A binder to this site on a Fis family transcriptional regulator from Pseudoalteromonas faces several kinds of chemistry at once. Glutamates, lysine and arginines lie among tryptophans and leucines, while strands present backbone groups that can form hydrogen bonds. Covering such a surface means burying its nonpolar parts while replacing the water that its polar groups lose.

The target sequence, which may be a single domain of the protein, is: MRKTDKKKDNTLRKALTRFCNEHCEPLSGFEWLTHVIDWQRADNIKVIVVFTTDEQLRSFLGSQMRPQLEAQLMAVLKAEDLAMHNPKKQIVYDTEQQCKVGHNGNWARRLSHL

The starting binder, a nanobody of 122 residues, is: QLQLVESGGGLVQPGGSLRLSCEASGFMVANLANGWYRQAPGKQRELVAFIYRKGSIAYADSVKGRFTISRDNAKNTVYLQMNSLRPEDTAIYYCATRLSRGPGSPDDFYYWGKGTPVTVSS

Here is the predicted structure of the unmutated complex.
């Protein structure tokens, strides 16, 4: 990663931290959030939102909180010059339950398939 | 300086019990996800028991009913009570804490102890 990309990523992390605190933390079952970005093709950014259980995620996905969260995330990314053109593929939802079942709780291994 | 200090490992006979402790310093374990992984020789590191940020608990299927994880926020310590130990429980046990809820890479999330060896010998 180049020095300028590291600076851009630090700025993005601060913006996503604020988003996480303001919009993700109130969600029942929200556990953590990460992003995957290739700064040479930054419009391919993915944001992974992780819930604790499959049931909690299903409840969120069927609620009005999902389009509200996604709209706020896209606004945050746009303010960082990272337009998200295909949110259906770029916003990824996952659970700790699935990581336990599929990857023995190893998130580094699980996220390497994205 | 951040530290996770594990203790309580050792040699034990099958059917015996051990209590592992993991004392954190430099950060508070409260409201963080923390727990225990283990790694046996030649095997991948695997989840043993974990307490998530809101208090829900997961166990590996192989330890359910025998191991109990707990957390004492006042002592900043995570415990693993291991009962009815079997030779297949032989491993290095690692304390782990997720220091961030994001954003970042998985490497940014986990802080690991150095591990405490547990040997269950027949």
């Amino acid at each position: 990663m180049r020095k300028t990309d590291k600076k851009k990523d630090n700025t993005l992390r601060k913006a996503l931290t604020r988003f996480c605190n303001e919009h993700c933390e109130p969600l029942s079952g929200f556990e953590w959030l990460t992003h995957v970005i290739d700064w040479q093709r930054a419009d391919n950014i993915k944001v992974i939102v992780v819930f604790t259980t499959d049931e909690q995620l299903r409840s969120f996905l069927g609620s009005q909180m999902r389009p509200q969260l996604e709209a706020q995330l896209m606004a945050v990314l746009k303010a960082e010059d990272l337009a998200m053109h295909n949110p259906k593929k770029q916003i990824v939802y996952d659970t700790e339950q699935q990581c336990k079942v599929g990857h023995n709780g190893n998130w580094a291994r699980r996220l390497s398939h994205l | 300086q951040l530290q996770l200090v594990e203790s309580g490992g050792g040699l034990v006979q099958p059917g015996g019990s051990l209590r592992l402790s993991c004392e954190a310093s430099g950060f508070m374990v409260a409201n963080l996800a923390n727990g225990w992984y283990r790694q046996a020789p030649g095997k991948q590191r695997e989840l043993v028991a974990f307490i998530y940020r809101k208090g829900s608990i997961a166990y590996a299927d192989s330890v359910k009913g025998r191991f109990t994880i707990s957390r004492d926020n006042a002592k900043n310590t995570v415990y693993l009570q291991m009962n009815s130990l079997r030779p297949e429980d032989t491993a290095i046990y690692y304390c782990a804490t997720r220091l961030s809820r994001g954003p970042g890479s998985p490497d940014d999330f986990y802080y690991w102890g150095k591990g405490t060896p547990v040997t269950v010998s027949s």

All structures and outcomes here are computed, and none has been confirmed by experiment. Residues are numbered sequentially along each chain, without an antibody numbering scheme. Mutations are always in the binder, and each variant is built on the best design so far, called the template.

## Variant 1: Tyr52→Ser

Binder Tyr52, in the CDR2 loop, rests against target Glu31, Thr52 and Glu96. Modelling of Tyr52→Ser indicates severely impaired binding. No reliable binding geometry emerges, so new contacts cannot be assigned. Serine keeps a hydroxyl but is probably too short to cover the surface that the ring occupies.

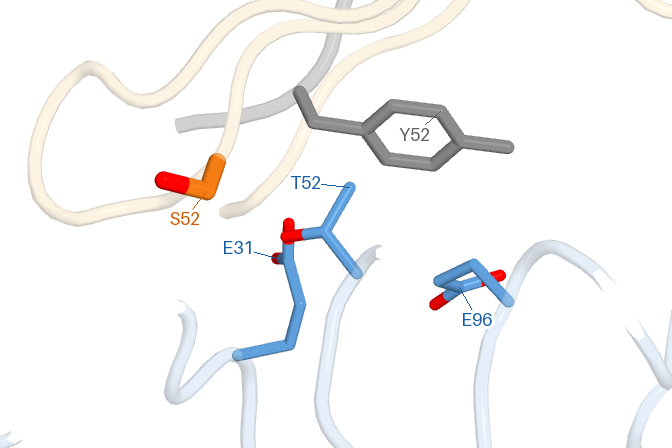
Tyr52→Ser near target Glu31, Thr52 and Glu96, with the old side chain in gray, the new one in orange and target residues in blue. Only one of the repeated predictions is pictured each time, with dashes for its possible hydrogen bonds; the description keeps to bonds found in a majority of the models.

## Variant 2: Tyr52→Lys + Tyr59→Thr

This variant replaces the same ring along with CDR2 Tyr59, whose backbone forms a hydrogen bond with target Lys100. It is predicted to perform far worse than the template, and its placement is uncertain. Lysine could in principle pair with the nearby target glutamates, but no net benefit appears, and the two mutations cannot be judged separately.

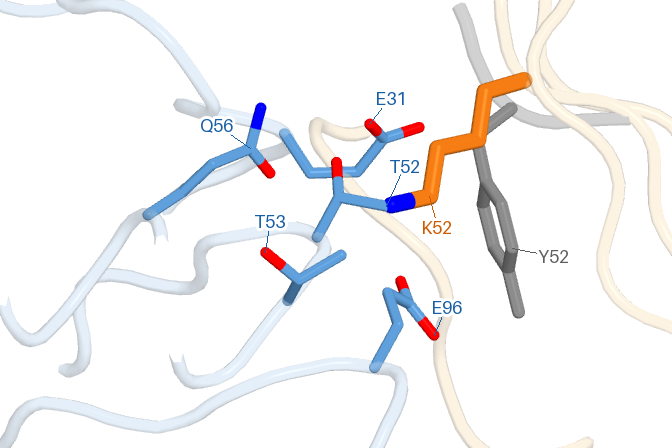
Tyr52→Lys, overlaid on the template pose, near target Glu31, Thr52, Thr53, Gln56 and Glu96.

## Variant 3: Asp108→Tyr

Binder Asp108, in CDR3, has no persistent contact with the target. With tyrosine in its place, the binder is expected to bind much more weakly and has no well-defined pose. The contacts do not explain this, although the aspartate may support the shape of its own loop.

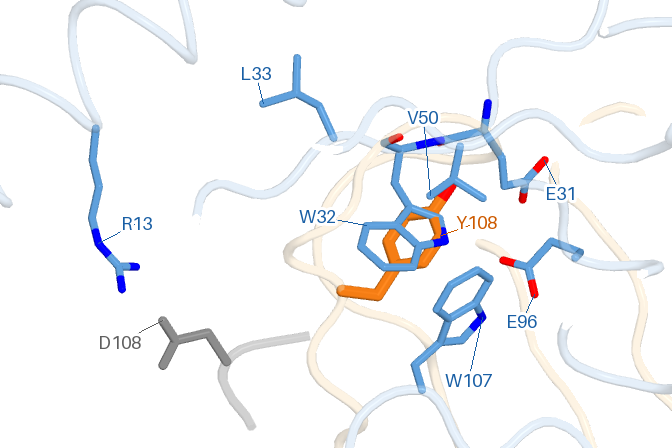
Asp108→Tyr, overlaid on the template pose, with target residues including Glu31, Trp32, Glu96 and Trp107.

## Variant 4: Tyr52→Arg + Gly104→Tyr

Arginine replaces the CDR2 ring, and tyrosine replaces CDR3 Gly104, whose backbone hydrogen-bonds to target Thr34. In the prediction, the pair seems to hurt binding badly, leaving no trustworthy complex. Lost ring packing, crowding at the former glycine, or both could be responsible.

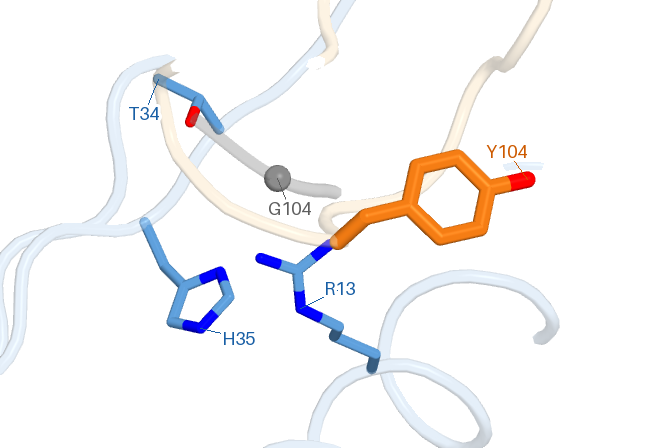
Gly104→Tyr, overlaid on the template pose, near target Arg13, Thr34 and His35.

## Variant 5: Arg101→Gly + Phe109→Glu

CDR3 Arg101 lies against target Cys20, Glu25 and Trp32, forming a salt bridge to Glu25, a hydrogen bond to Asn21 and a backbone pairing with Leu33. Binder Phe109 also covers target Trp32. As a result of the two mutations, much predicted affinity is lost, and the binder cannot be placed reliably. Removing a charge pair along with packing around the tryptophan is a likely cause, though neither mutation is tested alone.

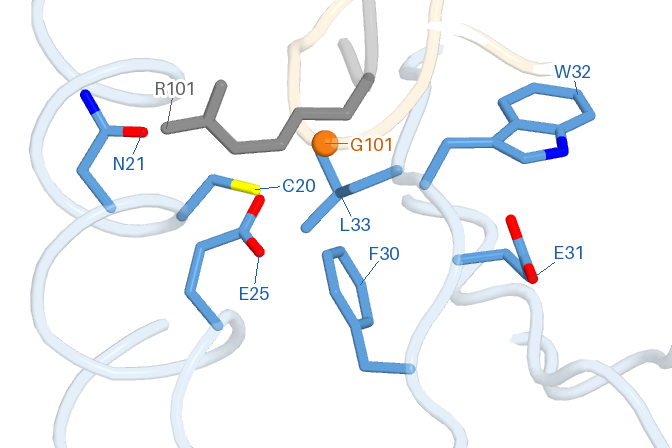
Arg101→Gly with target residues including Cys20, Asn21, Glu25, Trp32 and Leu33.

## Variant 6: Tyr52→Asn

Asparagine puts a small amide where the binder's ring meets target Glu31, Thr52 and Glu96. The calculation indicates greatly impaired binding, with no dependable pose. As with serine, the ability to form hydrogen bonds apparently cannot replace a broad, flat contact.

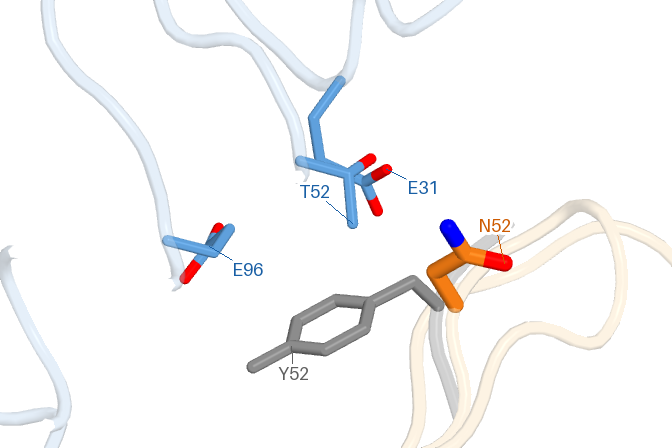
Tyr52→Asn, overlaid on the template pose, near target Glu31, Thr52 and Glu96.

## Variant 7: Tyr52→Trp

Tryptophan offers a larger aromatic group to the same target patch. The variant performs far worse than the template in the prediction, and its contacts are unresolved. Aromatic character alone thus appears insufficient: the fused rings may fit poorly, or the tyrosine hydroxyl may be needed in its exact position.

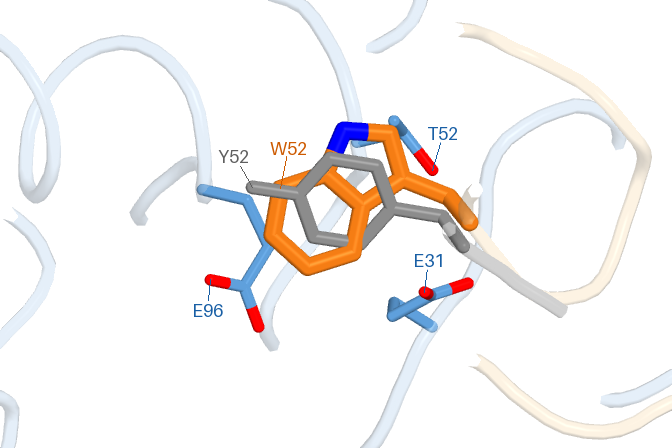
Tyr52→Trp beside target Glu31, Thr52 and Glu96.

## Variant 8: Tyr52→Arg

Arginine now replaces the tyrosine beside target Glu31 and Glu96 with no accompanying mutation. With it in place, the binder is expected to bind far less well, and no credible pose results. This mutation is therefore sufficient for a loss like that of variant 4. Since smaller, larger and positively charged replacements all fare poorly, the patch probably selects for the particular shape of tyrosine.

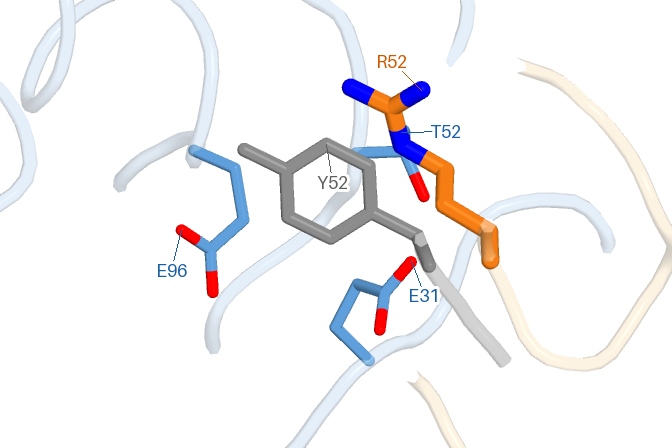
Tyr52→Arg beside target Glu31, Thr52 and Glu96.

## Variant 9: Arg98→Tyr

CDR3 Arg98 forms salt bridges with target Glu31 and Glu96. Arg98→Tyr appears very damaging to modelled binding and leaves the geometry uncertain. A neutral ring cannot balance these carboxylates, which are presumably costly to cover without a positive partner.

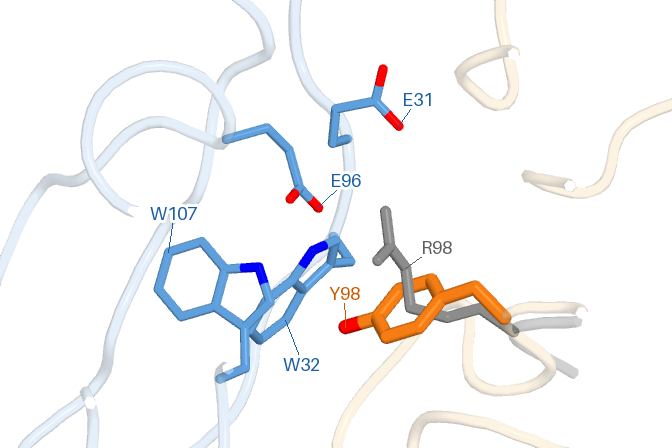
Arg98→Tyr near target Glu31, Trp32, Glu96 and Trp107.

## Variant 10: Gly102→Phe + Pro106→Glu

The template is still the starting design, in which CDR3 Gly102 grazes target Thr17 and Leu33, and CDR3 Pro106 sits against target Trp107 and Leu111. As a result of the two mutations, predicted affinity is gained, and this variant becomes the template.

The new Phe102 lies against Thr17 and Cys20 on a target helix, while Glu106 only brushes target Met1. The loop also rearranges. Binder Pro103 leaves target Arg13, Leu16 and Thr17 for Trp32, and binder Ser105 gains a backbone pairing with target His35 and contact with Val36. Added nonpolar burial and closer strand pairing plausibly contribute, but neither mutation can be credited alone.

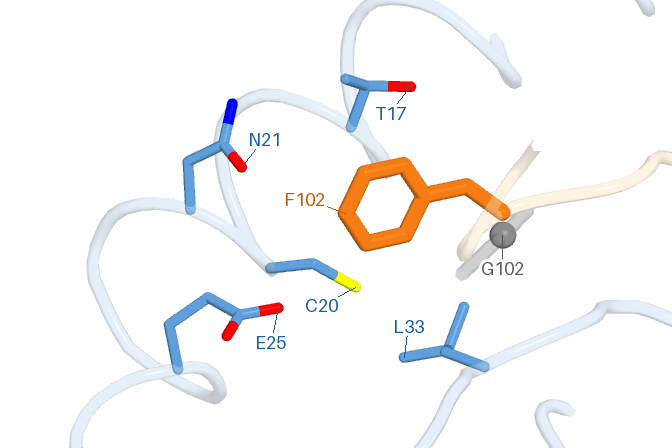
Gly102→Phe near target Thr17, Cys20, Asn21, Glu25 and Leu33.

## Variant 11: Pro103→Val

Binder Pro103 now touches target Trp32, and its backbone hydrogen-bonds to target Thr34. Modelling of Pro103→Val indicates improved binding, and the mutation is carried forward.

Valine keeps both contacts and adds a backbone hydrogen bond with the backbone of target Leu33. Unlike proline, it has an amide hydrogen to donate, and its branched side chain suits an extended chain, so better strand pairing is the likely reason. The gain comes although binder Leu47 loses its packing with target Gly105, as does binder Phe102 with target Thr17.

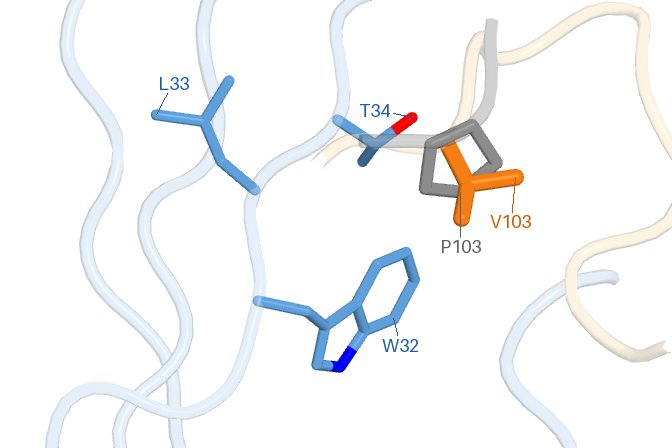
Pro103→Val alongside target Trp32, Leu33 and Thr34.

## Variant 12: Gly104→Leu + Ser105→Pro

Binder Gly104 makes only glancing contact with target Arg13, Thr34 and His35, whereas binder Ser105 hydrogen-bonds to the latter two. The variant is predicted to perform on par with the template and is not kept.

Leu104 settles against target Arg13, but Pro105 gives up the serine's hydrogen bonds, and binder Arg101 loses its bond to target Asn21. Binder Arg45 and Asp108 gain contacts with target Asn106 and Ala108, respectively. These gains and losses may roughly cancel.

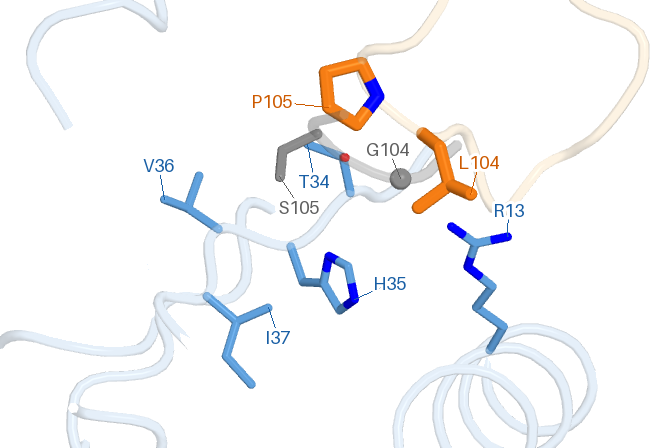
Gly104→Leu + Ser105→Pro near target Arg13, Thr34, His35, Val36 and Ile37.

## Variant 13: Arg98→Val

In this template, binder Arg98 bridges target Glu31 and Glu96 and also leans on target Trp32. With valine in place, binding is expected to be far weaker, and the complex is poorly defined. Neither tyrosine nor valine substitutes here, which suggests a need for positive charge on a long side chain.

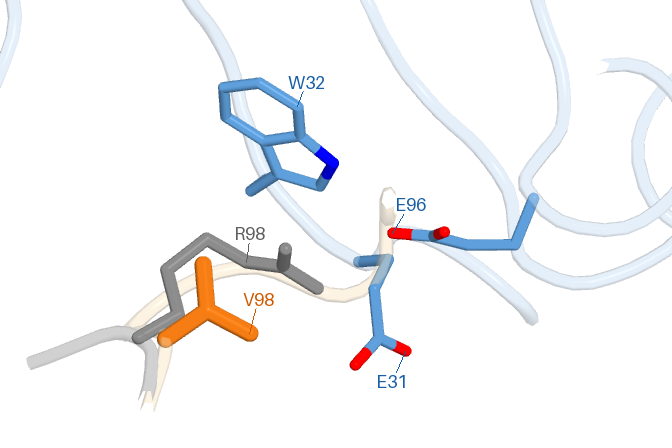
Arg98→Val, overlaid on the template pose, near target Glu31, Trp32 and Glu96.

## Variant 14: Ala33→Tyr

Binder Ala33, in CDR1, only just reaches target Glu31. Tyrosine seems to hurt predicted binding severely, and no clear pose remains. A light contact need not imply spare room, and the ring may crowd a glutamate already engaged by binder Tyr52, Arg53 and Arg98.

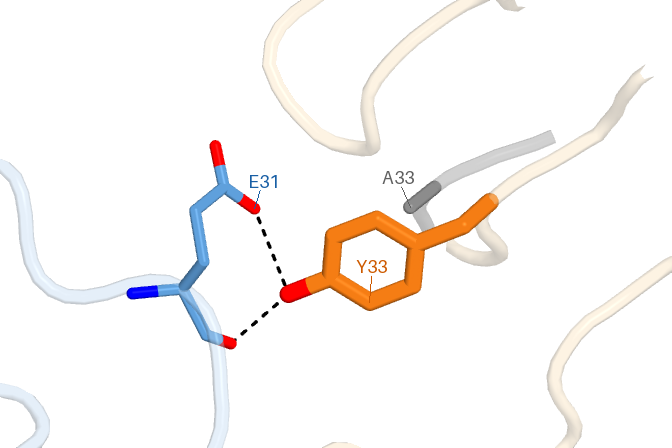
Ala33→Tyr beside target Glu31.

## Variant 15: Tyr110→Leu

CDR3 Tyr110 lightly touches target Glu96 and Trp107. As a result of Tyr110→Leu, computed affinity rises, and the mutation joins the template.

Leucine itself has no lasting target contact. Binder Leu47 regains its packing with target Gly105, while binder Arg98 loses its salt bridge to target Glu31 and binder Arg101 its hydrogen bond to target Asn21. These changes do not readily explain the gain, which may arise indirectly from the way CDR3 sits.

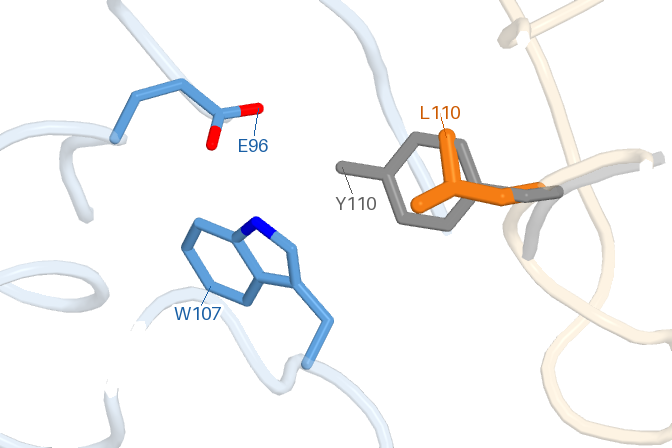
Tyr110→Leu near target Glu96 and Trp107.

## Variant 16: Lys54→Arg + Asp108→Leu

CDR2 Lys54 skims target Glu25, and binder Asp108 still has no stable partner on the target. The prediction for this pair is strongly impaired binding, so the template stands.

Arg54 does form a salt bridge with target Glu25 and hydrogen bonds to the backbone of target Glu25 and Phe30. However, binder Arg101 loses its backbone pairing with target Leu33, and binder Phe102 shifts from target Arg13 and Leu16 to Cys20, Asn21 and Glu25. Displacement of CDR3 may outweigh the new bonds. Variant 3 makes the loss of Asp108 a plausible cause, without excluding a role for Arg54.

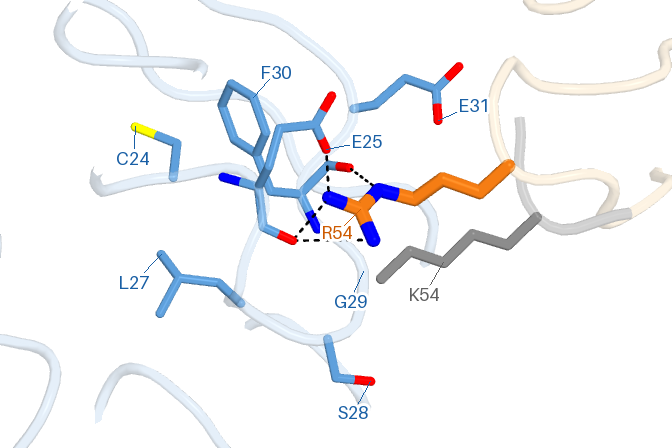
Lys54→Arg with target residues including Glu25, Ser28, Phe30 and Glu31.

## Variant 17: Glu106→Trp

Binder Glu106 has only marginal contact with target Met1. The tryptophan variant is predicted to perform about as well as the template, which retains glutamate. The indole lies against target Met1, while binder Ser105 trades backbone bonds to target Thr34 and His35, and packing with Val36, for other contacts with His35. Covering a probably mobile chain end may offer little net benefit.

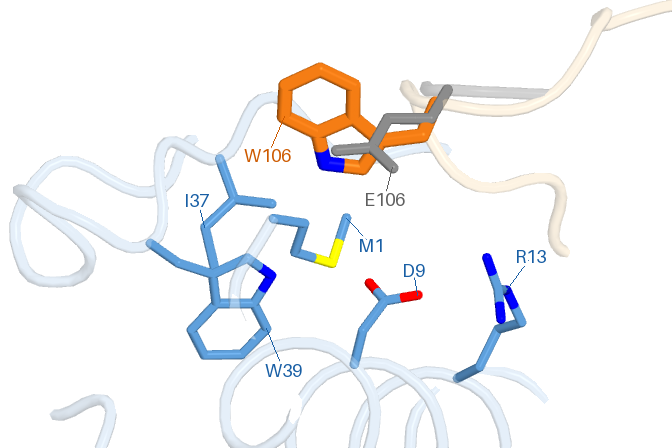
Glu106→Trp near target Met1, Asp9, Arg13, Ile37 and Trp39.

## Variant 18: Ala33→Ile + Ser105→Gly

Binder Ala33 borders target Glu31, and binder Ser105 hydrogen-bonds to target Thr34 and His35 while touching Val36. With both mutations in place, the binder is expected to bind far worse and has no reliable pose. Crowding by isoleucine would agree with variant 14, but glycine could also loosen the paired segment of CDR3.

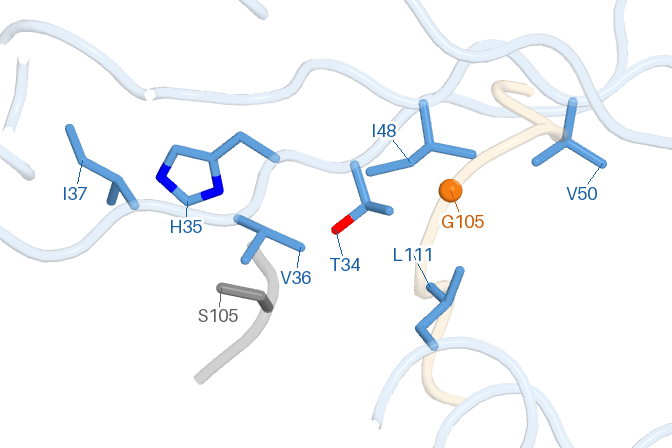
Ser105→Gly, overlaid on the template pose, with target residues including Thr34, His35, Val36 and Ile37.

## Variant 19: Ser100→Gly

CDR3 Ser100 makes faint contact with target Trp32. Ser100→Gly seems neutral for predicted binding and is not adopted. Glycine keeps the same faint contact, suggesting that the serine side chain contributes little.

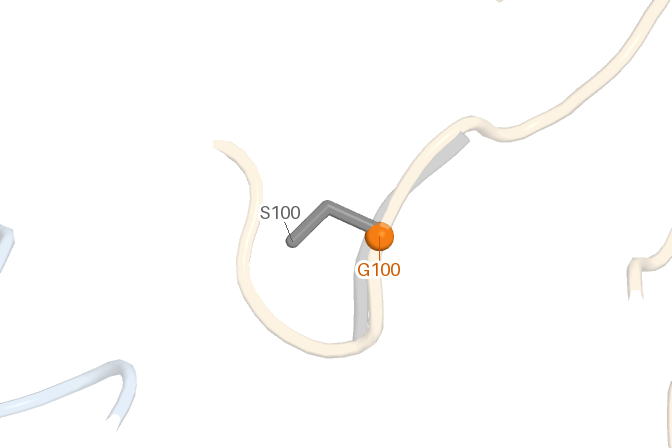
Ser100→Gly, with no target residue close enough to be drawn.

## The final design and its interface

The best design is variant 15, which carries Gly102→Phe + Pro103→Val + Pro106→Glu + Tyr110→Leu. All four mutations lie in CDR3, and the design is predicted to bind far better than the starting nanobody, with a confidently modelled interface.

Its sequence is: QLQLVESGGGLVQPGGSLRLSCEASGFMVANLANGWYRQAPGKQRELVAFIYRKGSIAYADSVKGRFTISRDNAKNTVYLQMNSLRPEDTAIYYCATRLSRFVGSEDDFLYWGKGTPVTVSS

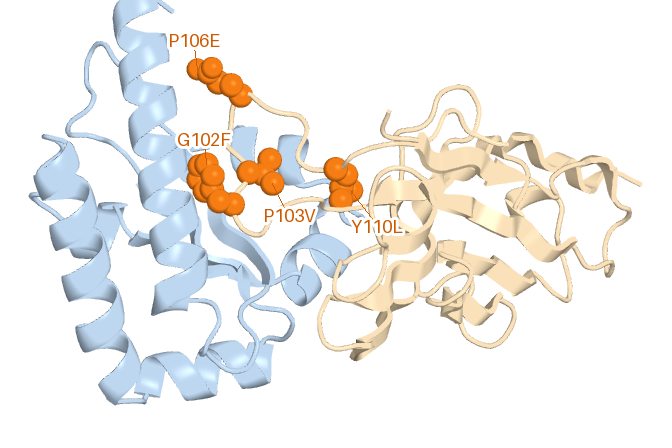
The final complex, with the target in pale blue, the binder in pale orange and side chains that differ from the start as orange spheres.

The predictions favor a CDR3 that runs along the target strand from Trp32 to Val36, with backbone hydrogen bonds from binder Arg101, Val103 and Ser105. At binder position 103, valine is preferred to proline, probably for its free amide. Aromatic side chains flank this pairing: binder Phe102 ends up against the strand and target Arg13 and Leu16, while binder Phe109 covers a patch that includes target Trp32, Trp107 and Leu111.

On the acidic part of the site, the predictions favor tyrosine at binder position 52 and arginine at 98, the latter paired with target Glu96. Binder Arg53 and Arg101 pair with target Glu25, and binder Asp107 with target Arg13. Framework Tyr37, Gln44, Glu46 and Leu47 meet the target between Lys100 and Arg109, though no variant tests them.

Binder positions 100 and 106 tolerate the single changes tried, as do 104 and 105 when changed together to leucine and proline. The predictions argue against replacing binder Tyr52, removing the charge of Arg98, stripping Arg101 and Phe109 together, or adding bulk at Ala33. They also favor keeping binder Asp108, even though it makes no steady contact with the target.